Researcher: The target is 60S ribosomal protein L19 from Purpureocillium, or possibly one domain of it: MKLTSLSAFAALVASALAADCTGNFLGSPTTDLYWEVRTRMCDQNAPFACPYQQDCQQGAQAKFDTFTFSVQLIRKNTDGVKGFKDCWDATEDIINQCIASGLTDGGTWKYEGQSFEYKAYYV

The starting design is a 64-residue minibinder: MKRAYVYGTLKNLDDGSEKPFSFVYLDPDGKIDEEEAKKIVKEFVKKNFPNYEFIPKGKPIIIQ

How does it sit?

Modeller: All structures and binding outcomes here are computed estimates, and none has been measured. The binder's third strand pairs with a target strand, with Ser22, Val24 and Leu26 making backbone hydrogen bonds to the target's Gly59, Gln61 and Lys63. On one side, the binder's first strand reaches Glu36 and Arg40 in a target helix and Phe48 in a loop. On the other, the binder's helix meets the target's Gln72 and Tyr121. This design is our first reference, and each step mutates the best design so far.

Researcher: Do Arg3 to Lys, Phe23 to Arg, Tyr25 to Gln and Lys57 to Arg together push the binder's affinity up or down?

Modeller: Down, by prediction. The variant cannot be placed reliably. In the reference, Arg3 forms a salt bridge with the target's Glu36, Lys57 touches its Phe48, and Phe23 and Tyr25 cover its strand around Gln61. Losing those rings may matter, but the mutations cannot be judged separately.

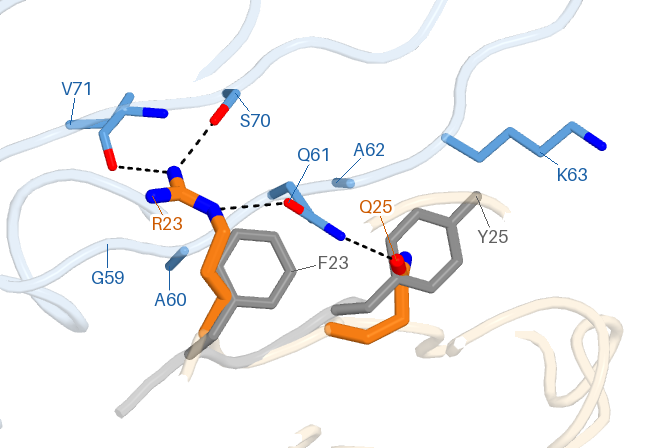
Phe23 to Arg and Tyr25 to Gln near target Gly59, Gln61 and Ala62, with old side chains gray, new ones orange and target residues blue. Each close-up shows one of several predicted models, with close polar atoms joined by dashes; some don't hold up in repeat predictions, and the text doesn't count them.

Researcher: Should a variant with Tyr7 to Pro, Ser22 to Leu, Leu26 to Glu and Phe49 to Tyr bind worse than the reference?

Modeller: Yes, it is predicted to be far worse, with no dependable placement. Tyr7 ordinarily touches the target's Phe48, Ser22 hydrogen-bonds to its Arg40 and Gln58, Leu26 meets its Leu33 and Ala62, and Phe49 rests against its Gln57. Proline can disrupt a strand, leucine lacks serine's hydroxyl, and glutamate suits a nonpolar patch poorly. Any could contribute.

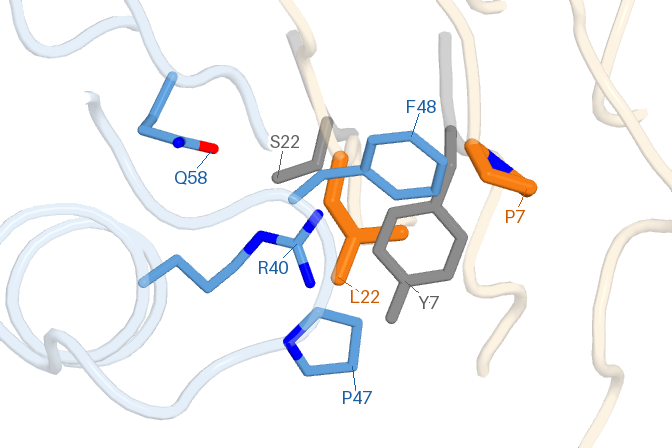
Ser22 to Leu and Tyr7 to Pro, overlaid on the earlier pose, near target Arg40, Phe48 and Gln58.

Researcher: Does Tyr5 to Arg improve binding?

Modeller: No, it makes predicted binding far worse. The tyrosine lies against the target's Arg40, and with arginine the binding mode becomes uncertain. Repulsion between the positive charges is a plausible cause.

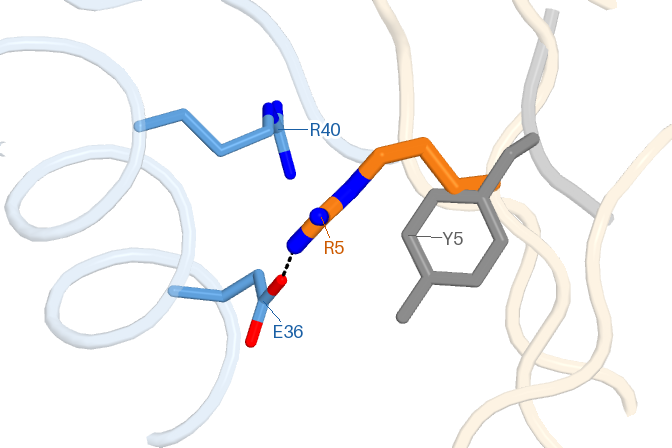
Tyr5 to Arg beside target Glu36 and Arg40.

Researcher: Should I expect Val6 to Glu to leave binding intact, or change it?

Modeller: Expect a change for the better, so this becomes the reference. Neither side chain touches the target consistently. Elsewhere, the binder's Pro20 gains a backbone hydrogen bond to the target's Gln57, and Phe49 replaces Phe44 against the target's Gln72. The contacts don't explain how the mutation brings this about.

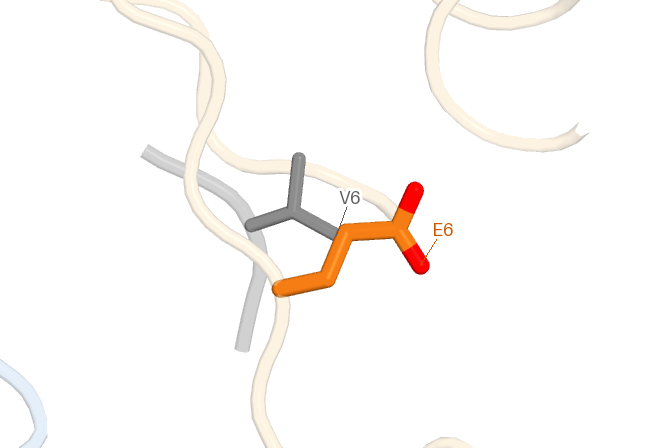
Val6 to Glu, with no target residue close enough to draw.

Researcher: Does Val24 to Tyr move affinity up or down?

Modeller: Far down, in the prediction, and no trustworthy pose emerges. Valine nestles against the target's Arg40 and Ala60 while its backbone pairs with Gly59 and Gln61. Its small, branched side chain favors a strand, and a large ring may fit this spot less comfortably.

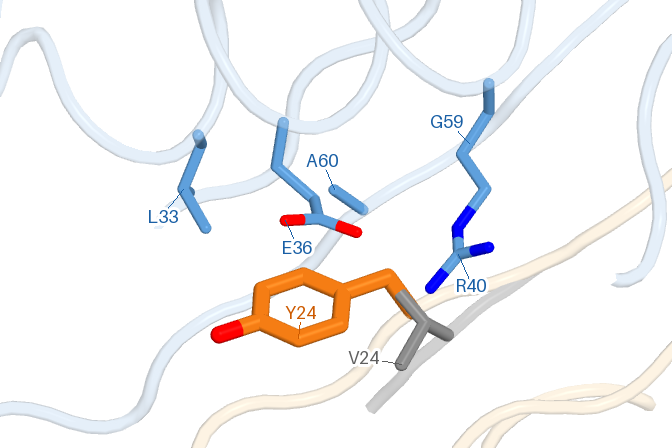
Val24 to Tyr among target Leu33, Glu36, Arg40 and Ala60.

Researcher: Would Arg3 to His, Phe44 to Leu, Lys47 to Glu and Ile61 to Phe bind worse than the reference?

Modeller: Yes, far worse as modelled, and the binder shifts. His3 loses the salt bridge to the target's Glu36. Position 44 moves from the target's Gly59 to its Tyr121, while position 61 stays against its Phe48. Glu47 gains a salt bridge with the target's Lys119 and a hydrogen bond to Tyr121. Attractive new contacts evidently need not make a better interface, though no single mutation can be blamed.

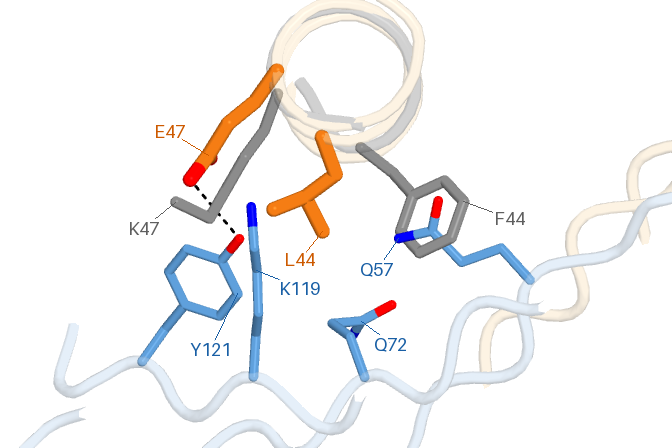
Phe44 to Leu and Lys47 to Glu near target Gln72, Lys119 and Tyr121, with the old binder overlaid on the new pose.

Researcher: Does Phe49 to Trp improve binding?

Modeller: Yes, the prediction improves, and tryptophan is carried forward. It keeps phenylalanine's contacts with the target's Gln57 and Gln72, reaches Ile74 and adds a hydrogen bond to Gln72. The binder's Asn48 lets go of Gln72, while Phe44 returns to it. A broader ring with a hydrogen-bond donor seems to suit this partly polar surface.

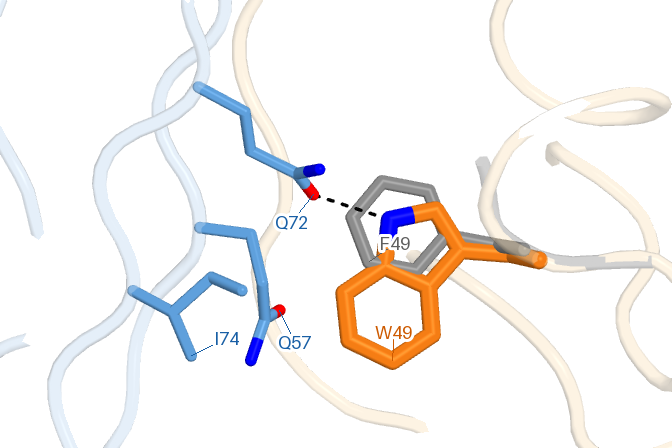
Phe49 to Trp beside target Gln57, Gln72 and Ile74.

Researcher: Will Phe23 to Arg, on its own, leave binding intact or change it?

Modeller: It changes predicted binding greatly for the worse. Phenylalanine lies over the target's Gly59 and Gln61, whereas the arginine variant finds no convincing position. A long, charged side chain may be hard to accommodate above the paired strands.

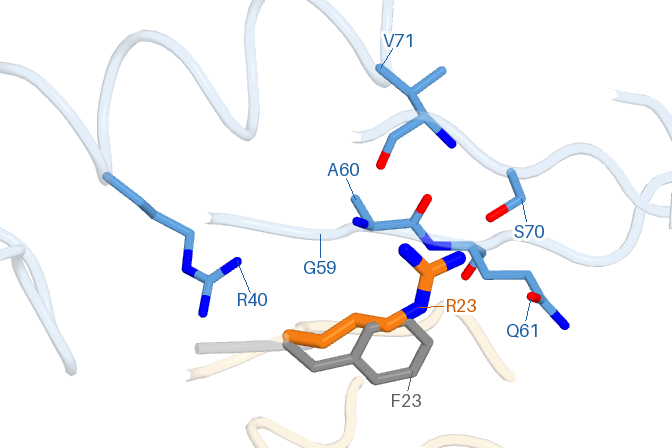
Phe23 to Arg, overlaid on the earlier pose, near target Gly59, Ala60 and Gln61.

Researcher: Does Phe44 to Ala send affinity up or down?

Modeller: Neither direction, the prediction suggests, so the reference stays. The ring's contact with the target's Gln72 goes, and alanine only grazes Gln61. The binder's Lys19 and Trp49 gain hydrogen bonds to the target's Gln57 and Tyr121, while contacts from Tyr7, Leu26 and Pro28 drop away. These shifts may offset one another.

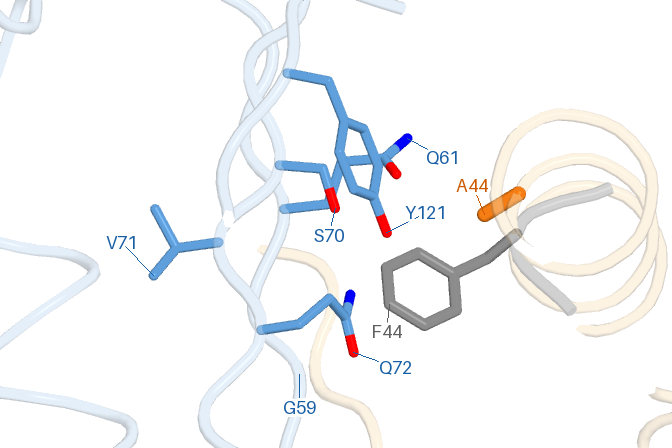
Phe44 to Ala near target Gln61, Gln72 and Tyr121.

Researcher: Should Phe21 to Val, Val24 to Phe, Asn48 to Val and Ile61 to Met bind worse than the reference?

Modeller: Yes, the computed result is far worse, with the placement unresolved. The mutations remove a ring from beside the target's Gln57, add bulk by its Ala60, take away the amide that bonds to its Tyr121 and alter a contact with its Phe48. A ring at binder position 24 is again suspect, but is not isolated here.

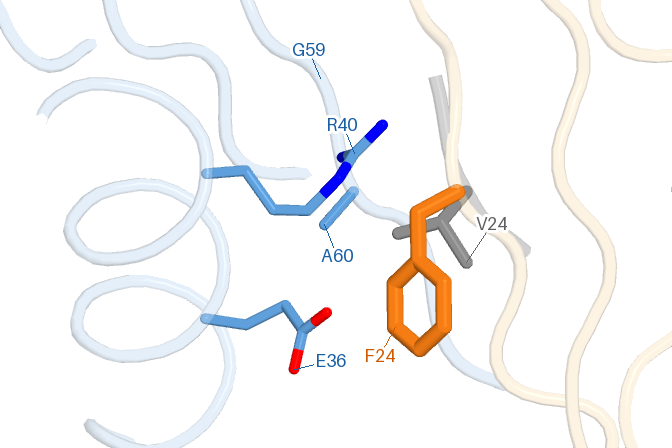
Val24 to Phe, overlaid on the earlier pose, near target Glu36, Arg40 and Ala60.

Researcher: Does Phe44 to Tyr improve binding?

Modeller: No, predicted binding is far worse. Tyrosine hydrogen-bonds to the target's Gln57 instead of resting against Gln72. Meanwhile the binder's Ser22 loses its backbone bond to Gln57, and Trp49 loses its bond to Gln72, although Asn48 regains one. Since alanine is tolerated, the added hydroxyl may be disturbing a neighboring network.

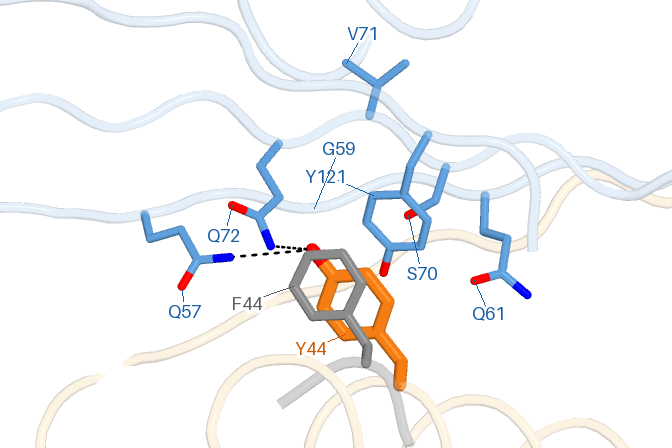
Phe44 to Tyr near target Gln57, Gln72 and Tyr121.

Researcher: Should I expect Val24 to Asp to preserve binding, or change it?

Modeller: Expect a large change for the worse, with no settled pose. The target's Arg40 might look like a partner, but valine also sits against Ala60, and Glu36 is close. Aspartate probably pays for burying its charge, and it is a poor strand former.

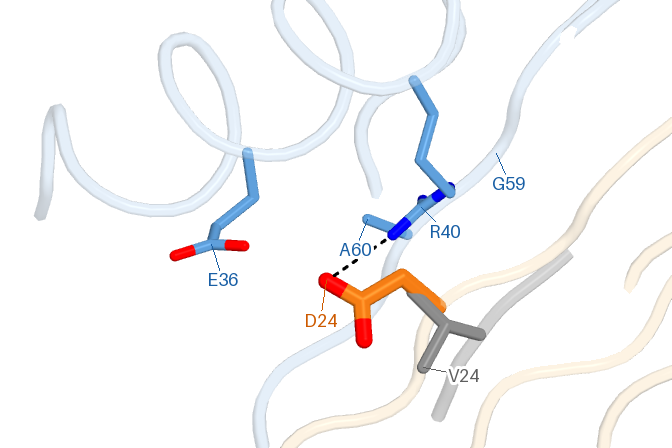
Val24 to Asp among target Glu36, Arg40 and Ala60.

Researcher: Do Arg3 to Glu, Pro20 to Ser, Ser22 to Thr and Tyr25 to Asp push affinity up or down?

Modeller: Sharply down, as computed, and the binding mode is unclear. Glu3 would face a like charge in its former partner, the target's Glu36. The other mutations alter the pairing strand, where Pro20 meets the target's Pro51, Ser22 bonds to its Arg40 and Gln58, and Tyr25 covers its Gln61. Their individual effects are unknown.

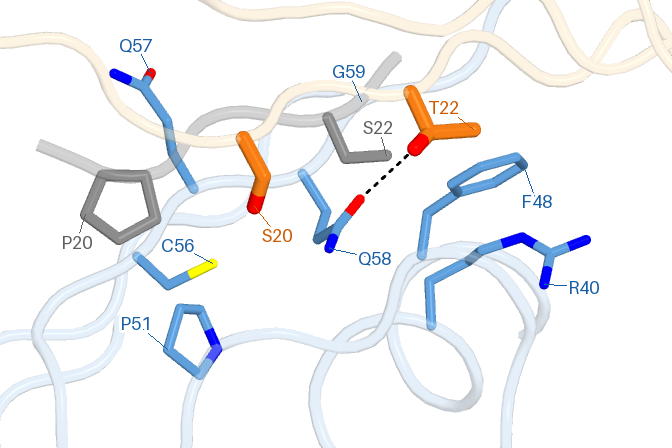
Ser22 to Thr and Pro20 to Ser near target Arg40, Pro51, Gln57 and Gln58.

Researcher: Would Tyr5 to Asn bind worse than the reference?

Modeller: No, it is predicted to bind better and becomes the reference. Tyrosine now touches the target's Phe48, and asparagine keeps that contact while adding a hydrogen bond to Arg40. The backbone of the binder's Phe23 also bonds to Arg40, though Asp29 loses a salt bridge with the target's Lys63. A neutral acceptor seems to complement Arg40 where arginine would repel it.

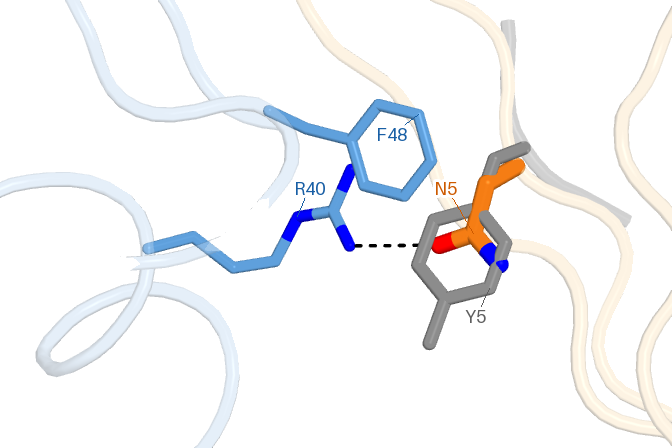
Tyr5 to Asn beside target Arg40 and Phe48.

Researcher: Do the binder mutations Phe23 to Gln, Lys31 to Glu, Glu36 to Leu and Asn51 to Glu improve binding?

Modeller: Yes, predicted binding improves, and all four are carried forward. Gln23 still covers the target's Gly59 and Gln61, gives up the Ala60 contact and backbone bond to Arg40, and hydrogen-bonds to Gln61 and Gln72. The binder's Phe44 also gains the target's Ser70 and Tyr121. A neutral amide may suit these glutamines better than arginine does. The other mutated positions have no consistent target contact before or after, but could act indirectly, so the credit belongs to the set.

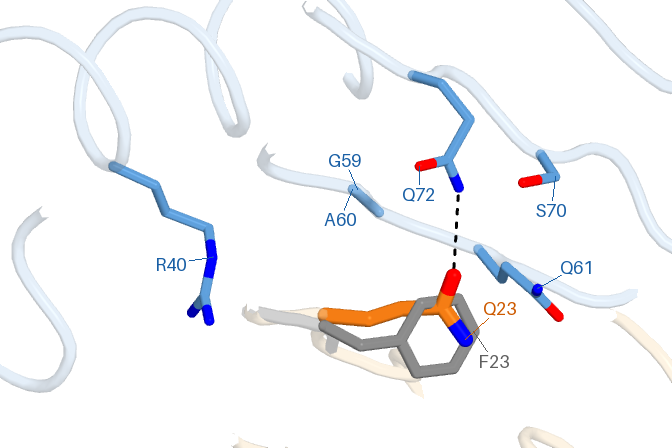
Phe23 to Gln near target Gly59, Gln61 and Gln72.

Researcher: On this reference, does Val24 to Tyr leave binding intact, or change it?

Modeller: It changes it, and the prediction is again far worse. This time tyrosine keeps the backbone pairing and the contacts with the target's Arg40 and Ala60, and also reaches Glu36. However, the binder's Arg3 loses its salt bridge to that glutamate, and Gln23 no longer lies against the target's Gln61. The ring may crowd its neighbors, and gains elsewhere, including a salt bridge from Glu31 to the target's Lys63, do not compensate.

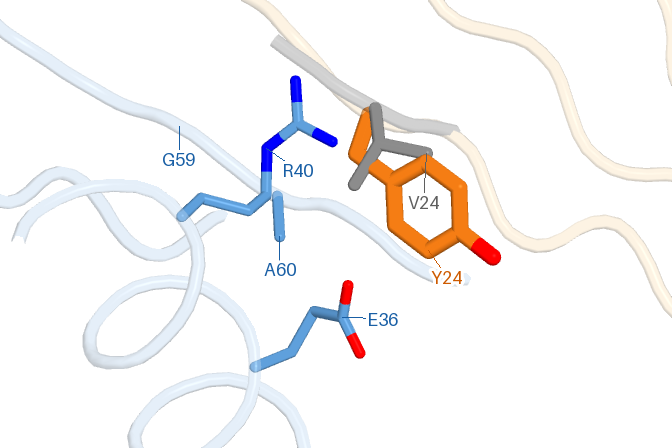
Val24 to Tyr near target Glu36, Arg40, Gly59 and Ala60.

Researcher: Which design is best overall?

Modeller: It carries Tyr5 to Asn, Val6 to Glu, Phe23 to Gln, Lys31 to Glu, Glu36 to Leu, Phe49 to Trp and Asn51 to Glu. It is predicted to bind far better than the start, with a confidently modelled interface. Its sequence is: MKRANEYGTLKNLDDGSEKPFSQVYLDPDGEIDEELAKKIVKEFVKKNWPEYEFIPKGKPIIIQ

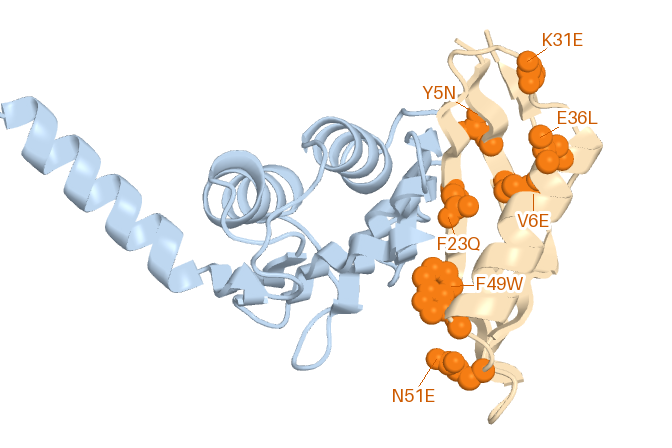
The final complex, with the target pale blue, the binder pale orange and side chains that differ from the start as orange spheres.

Researcher: What does this target want from a binder?

Modeller: The predictions favor a strand, binder residues 20 to 26, paired with the target's Gln57, Gly59 and Gln61. Valine at 24 is preferred to tyrosine or aspartate. The target's Arg40 appears to want neutral hydrogen-bond partners, supplied by Asn5 and Ser22, while Arg3 complements its Glu36 and Tyr7 and Ile61 meet its Phe48. On the other side, the predictions favor tryptophan at 49, near the target's Gln72 and Tyr121, and accommodate glutamine at 23 and phenylalanine or alanine at 44. Glutamate at 6 helps without a direct contact. They argue against arginine at 5 or 23, tyrosine at 44, and bulk or negative charge at 24.